Our target is an AMP-binding enzyme from Nocardia coubleae, or possibly one domain of it: MILRGGFNVYPTEVEAALMRHPRIAQVAVIGVPDEHYGEEIVAVVVPDGEVSEQEVIDFARSRVAKYKYPRRVEFVTELPLGPTHKVLKRELRQRFGSGE

We start from this 77-residue minibinder: SLESFRAFVDEQVEAIFDVVENADERGRLSEEDRENLENQIDHYERLLEKYKREGKEEEVRELEFLIDLVRRVLAAN

Predicted structure:
Amino acid sequence: MILRGGFNVYPTEVEAALMRHPRIAQVAVIGVPDEHYGEEIVAVVVPDGEVSEQEVIDFARSRVAKYKYPRRVEFVTELPLGPTHKVLKRELRQRFGSGE
Amino acid sequence: SLESFRAFVDEQVEAIFDVVENADERGRLSEEDRENLENQIDHYERLLEKYKREGKEEEVRELEFLIDLVRRVLAAN
């Protein structure tokens, strides 16, 4: 669960919405540190074809409430998986979190 | 920056008003919306303490405004 400016955002809901996009092969939604919001919503996307950050954001914006859509998208070739085939979100937070 | 902080405040005000507009026909907040507003107060209070220590007086005033606004919404609904 991500807390963005006091709003509860559940990654699985946002991930499910984004997986409807035909050019998204895989997605993981994470919270990263943010100066004002506490956490910011980042979608880490494995694309399947040509898709821009703004296109992913707009797609999510049309499908979830205003406070739930990701403000950042990071494109990767693959998501890190653990032994149980679950996405290792801690590694994604370390890679894409500013930590400032 | 003060500019980025003011953008944050503007978005928070909009979000608070969106919650009020989505109240049911009797003006009642959903349990989820009430929880979100309570979490916003907690978040604003943490930022308030940070900015007081940093001497950021304008940010402190804006956070006090946000806390008061959310408290009024919770009391009215």

Two binder helices lie across the site. There the target presents R4, F7 and N8 on strands, K66 and Y67 on a helix, and loops carrying G5, G6, E35, H36, Y37 and R71. Every structure and binding effect here comes from computation, not measurement.

## Trial 1: Q40V

We begin with Q40V, which is predicted to bind far more strongly than the starting design. On the binder's second helix, valine rests against the target's G6 and F7, just as glutamine does. A compact hydrophobic group probably suits this glycine and aromatic ring better than a polar amide, even though binder E32 loses a hydrogen bond to target Y67. This becomes the current lead.

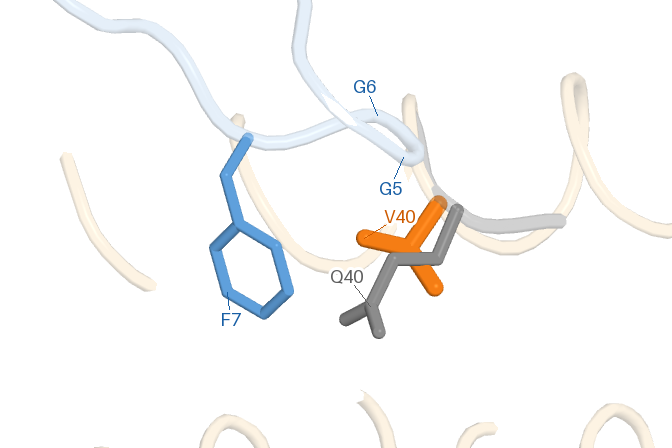
Q40V beside the target's G5, G6 and F7, with the old side chain gray, the new one orange and target residues blue. Each close-up shows one of several predicted models, with close polar atoms joined by dashes; the description keeps to bonds found in a majority of the models.

## Trial 2: F8L

Predicted affinity for the F8L variant goes up. On the first helix, leucine keeps the packing against target H36 and Y37 and adds a backbone hydrogen bond to Y37. Binder S4 and Y51 let go of H36, but Y44 engages it, and Q12 reaches target F7. Perhaps the smaller side chain lets the helices settle differently. We carry F8L forward.

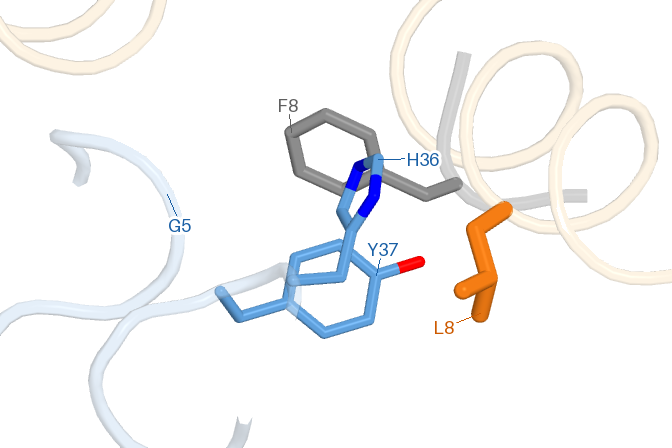
F8L with the target's G5, H36 and Y37.

## Trial 3: S4A

Set against the current lead, S4A is computed to be about equivalent. Neither serine nor alanine holds a steady target contact from this binder loop, so the hydroxyl seems dispensable. We keep S4.

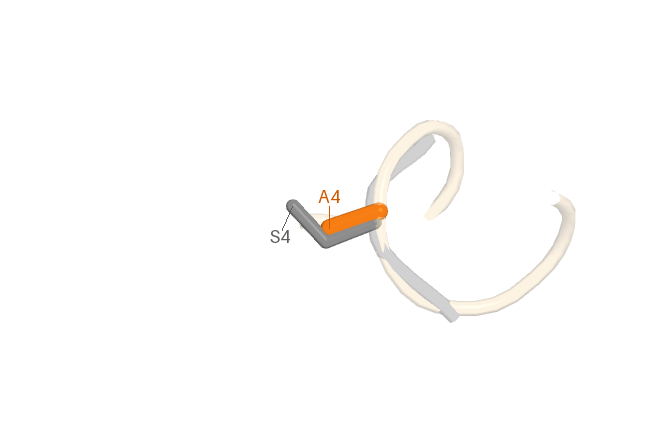
S4A, with no target residue close enough to draw.

## Trial 4: L47R

The L47R change is predicted to hurt binding. Leucine, on the second helix, only grazes target E35 and H36, while arginine hydrogen-bonds to the backbone of both and leans on H36. The added contacts don't explain the loss, though stripping water from a charged group can be costly. L47 stays.

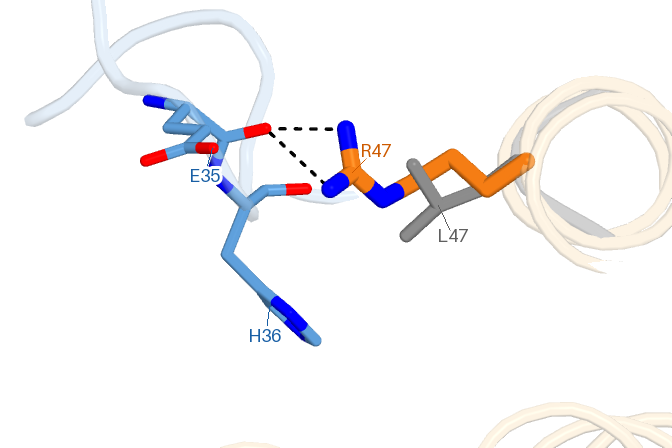
L47R beside the target's E35 and H36.

## Trial 5: L8I

Following L8I, the binder is expected to hold the target more weakly. Isoleucine still meets target H36 and Y37, but the backbone hydrogen bond to Y37 disappears, and binder Q12 leaves target F7. Branching next to the backbone may spoil the fit, so we keep leucine.

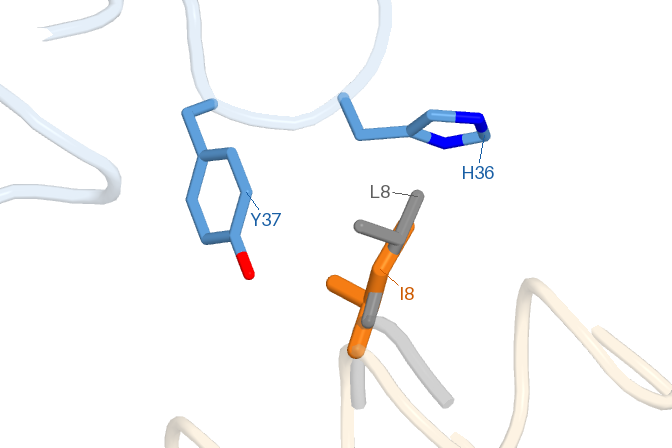
L8I with the target's H36 and Y37.

## Trial 6: L8M, E14A and E49D

The variant combining L8M, E14A and E49D is predicted to bind more weakly than the current lead. Methionine touches target H36 and Y37 without the backbone hydrogen bond, and binder Y44 loses H36. On the first helix, A14 sits against target K66, which glutamate only brushes, while position 49 has no steady contact either way. We cannot single out a cause, and we keep none of these edits.

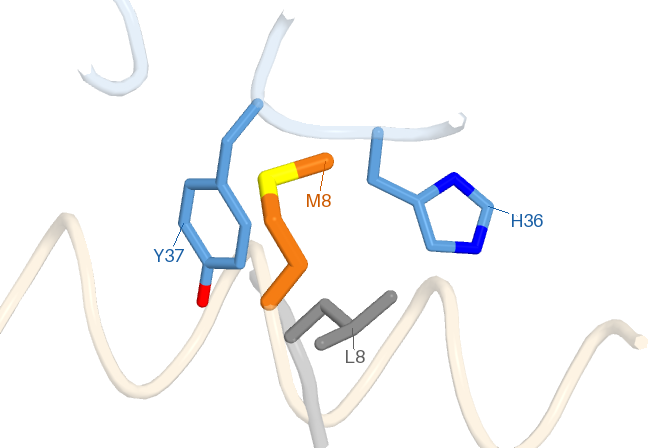
L8M beside the target's H36 and Y37.

## Trial 7: Y44H

Predicted affinity for Y44H goes down. From the second helix, tyrosine both lies against target H36 and hydrogen-bonds to it, whereas histidine contacts target G5 instead. The shorter side chain probably lacks the reach, and we retain Y44.

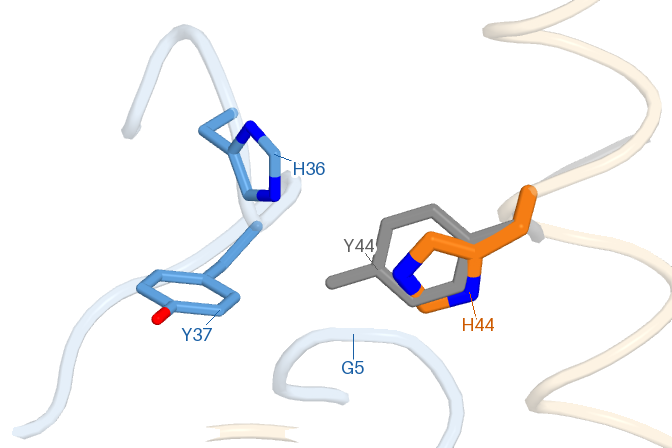
Y44H with the target's G5, H36 and Y37.

## Trial 8: D18E

D18E comes out level with the current lead in predicted binding. Both acids rest against target K66 from the first helix, and the longer glutamate adds a hydrogen bond to its backbone. That bond brings no evident benefit, so D18 stays.

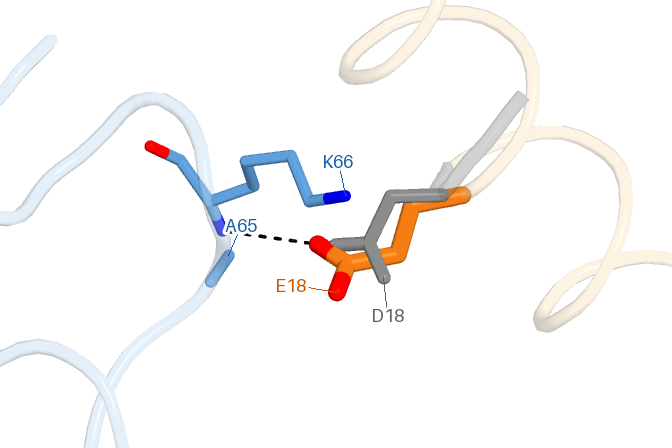
D18E beside the target's A65 and K66.

## Trial 9: D18Y

The D18Y change is modelled as roughly neutral for binding. Tyrosine extends the contact from target K66 to A65, and binder K50 gains a salt bridge to target E35. Since an acid and an aromatic ring do about equally well, position 18 looks tolerant. The current lead stands.

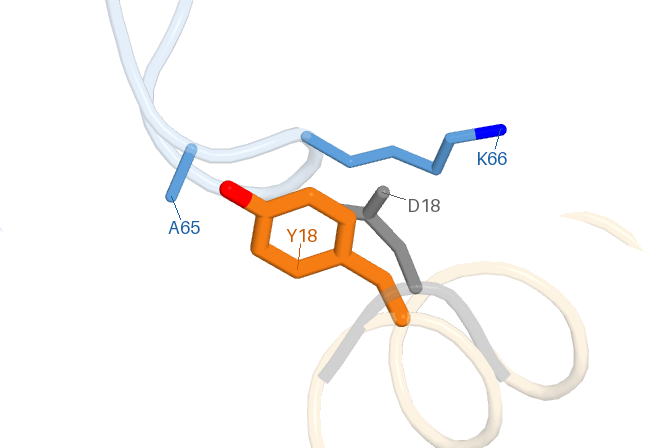
D18Y with the target's A65 and K66.

## Trial 10: A15W

Following A15W, predicted binding is much weaker. Alanine, on the first helix, tucks against target F7, and tryptophan spreads over R4, F7, K66, Y67 and R71. But binder Q12 and L37 lose F7, and N36 loses its hydrogen bond to target Y67. The large ring likely wedges its neighbours away, so we discard it.

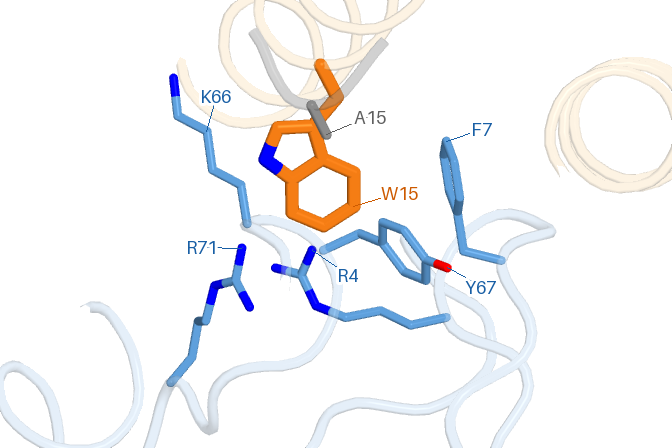
A15W among the target's R4, F7, K66, Y67 and R71.

## Trial 11: E11I

E11I is expected to bind far more weakly than the current lead. From the first helix, glutamate forms salt bridges with target R4 and R71 and a hydrogen bond with Y37. Isoleucine can do neither and hardly reaches them, apparently leaving the arginines without their counter-charge. We keep E11.

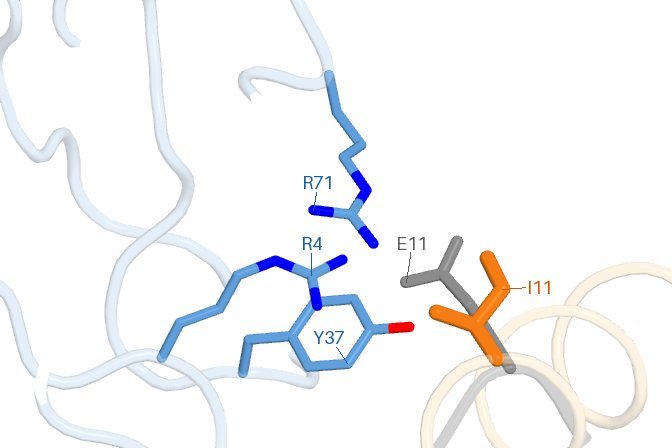
E11I with the target's R4, Y37 and R71.

## Trial 12: E11R

Predicted affinity for E11R drops sharply. The salt bridges and hydrogen bond vanish again, and arginine only skims target Y37. A positive charge facing target R4 and R71 should be repelled, and both substitutions suggest that this spot needs an acid. E11 remains.

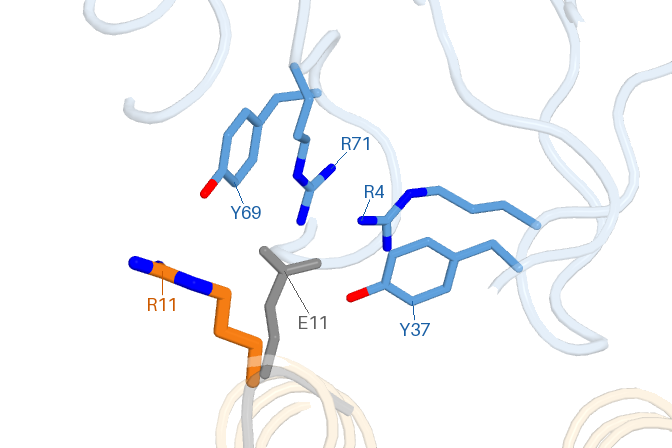
E11R near the target's R4, Y37, Y69 and R71.

## Trial 13: E35N

Compared with the current lead, E35N is computed to bind about equally well. The binder's glutamate, on the second helix, makes only glancing contact with target N8, and asparagine has no steady partner. Little seems to be at stake, and we leave the position unchanged.

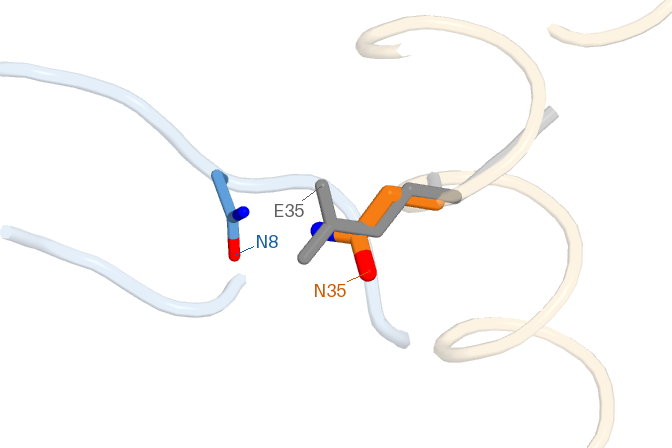
Binder edit E35N near the target's N8.

## Trial 14: N36Q

The N36Q change is expected to hurt binding. On the second helix, both amides touch target F7 and hydrogen-bond to Y67 and the backbone of N8. These matching contacts don't account for the difference, though a longer side chain may cost more to hold still. We retain N36.

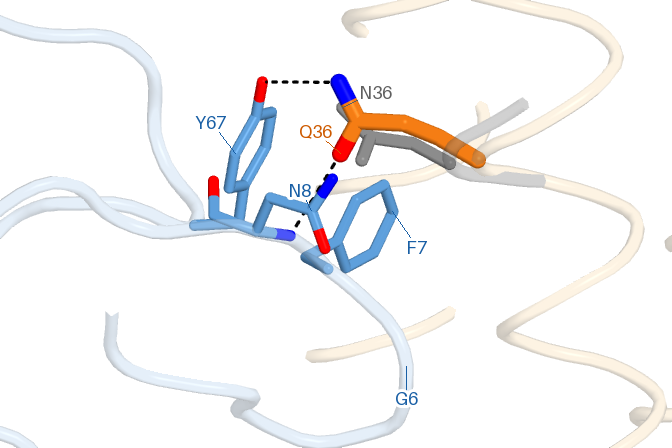
N36Q with the target's G6, F7, N8 and Y67.

## Trial 15: F5L

Following F5L, the binder is predicted to bind far more weakly. Phenylalanine, early in the first helix, rests on target H36, while leucine makes no steady contact. Binder L8 and Y44 also lose their hydrogen bonds to target Y37 and H36, respectively, and Q12 leaves target F7. The ring may matter by positioning its neighbours. We set F5L aside.

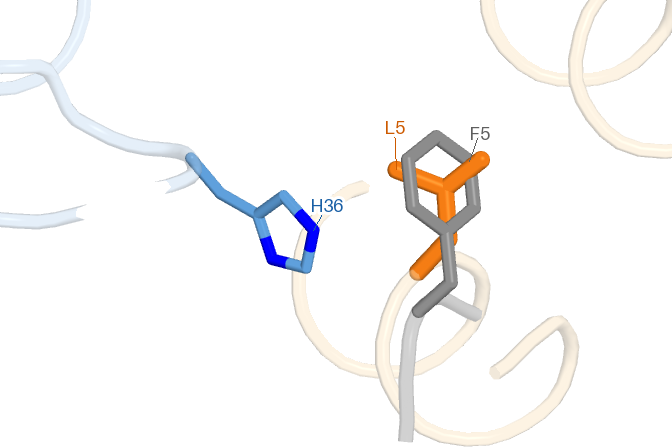
F5L near the target's H36.

## Trial 16: F5H, A15S and N39Q

The variant with F5H, A15S and N39Q is predicted to bind more strongly than the current lead. On the second helix, Q39 keeps asparagine's contact with target G6 and adds hydrogen bonds to the G6 backbone and to N8. S15 stays small and touches target Y67 as well as F7. H5 retains a ring but scarcely meets target H36, so close packing there seems not to be essential. No edit can take the credit alone, and all three enter the current lead.

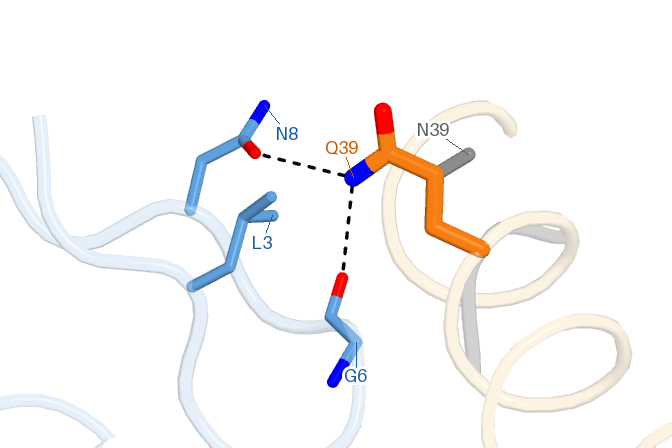
N39Q with the target's L3, G6 and N8.

## Trial 17: S15W

Predicted affinity for S15W falls steeply. Tryptophan adds target K66 to serine's contacts with F7 and Y67, but binder Q12 loses F7, V19 loses Y67, and D18 trades its hydrogen bond to the K66 backbone for a salt bridge. Again, bulk here seems to crowd out the neighbours. We keep serine.

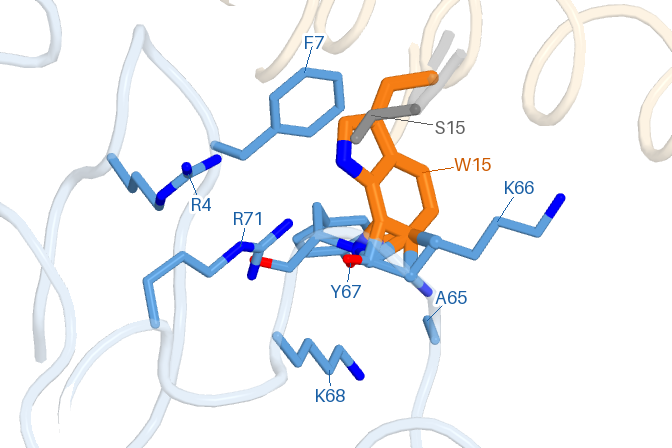
S15W among target residues including F7, K66 and Y67.

## Trial 18: Q12E

Against the current lead, Q12E comes out worse in predicted binding. Glutamine, on the first helix, lies against target F7 and Y37 and hydrogen-bonds to the G5 backbone. Glutamate touches G5 and F7 but loses that bond and the Y37 contact, plausibly because a carboxylate has no hydrogen to donate. Q12 stays.

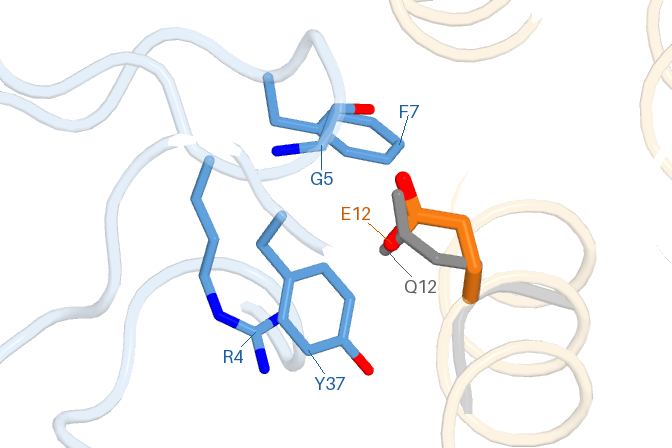
Q12E with the target's R4, G5, F7 and Y37.

## Trial 19: L8N, E14D and V40T

The combination of L8N, E14D and V40T is predicted to hurt binding badly, and its placement on the target is too uncertain to read contacts from. In the current lead, L8 meets target H36 and Y37, E14 forms a salt bridge with K66, and V40 covers G6 and F7. Making both hydrophobic residues polar while shortening the acid could undermine all of that, but we cannot divide the blame. We keep none of them.

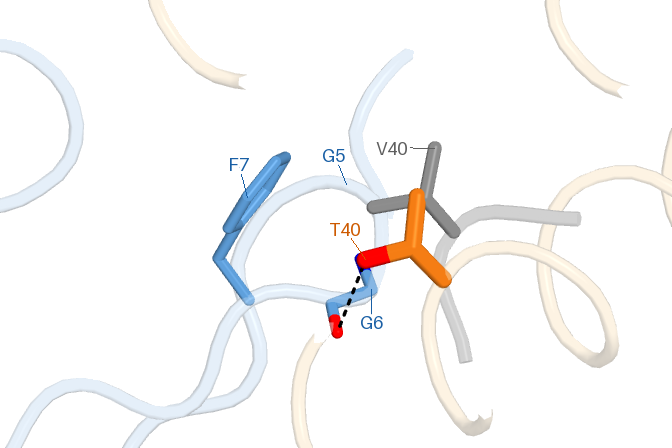
V40T with the target's G5, G6 and F7.

## What this target wants

The best design comes from trial 16 and carries F5H, F8L, A15S, N39Q and Q40V. Its modelled interface is confident, and its predicted binding is far stronger than at the start.

Here is its sequence: SLESHRALVDEQVESIFDVVENADERGRLSEEDRENLEQVIDHYERLLEKYKREGKEEEVRELEFLIDLVRRVLAAN

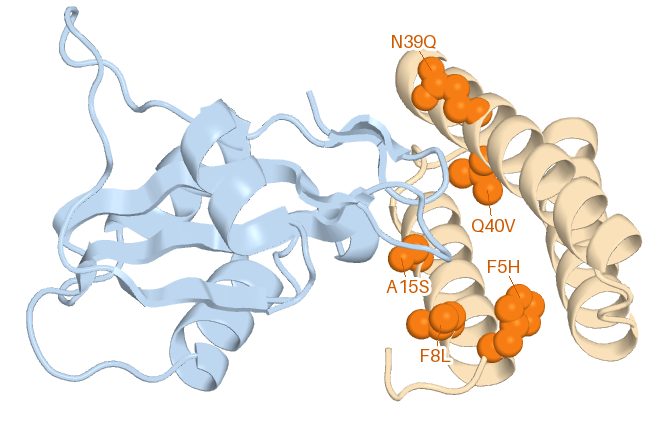
The whole final complex, with the target pale blue, the binder pale orange and side chains that differ from the start as orange spheres.

The predictions favor an acid at binder position 11, facing target R4 and R71, and compact hydrophobic residues at the aromatic patches: V40 against target G6 and F7, and L8 against H36 and Y37. Around these, they favor binder Y44 reaching target H36, and the amides Q12 and N36 bonding to the target backbone. Q39 fits that pattern, though it is supported only in combination. Position 15 appears to need a small side chain, and position 5 perhaps a ring.

They argue against tryptophan at 15, a hydrophobic or positive residue at 11, leucine at 5, an acid at 12 and arginine at 47. Even close substitutes, such as isoleucine at 8 or glutamine at 36, are computed to cost affinity, while binder positions 4, 18 and 35 tolerate the edits tried. Throughout, the predictions favor a side chain that fits with its neighbours over one that simply touches more of the target.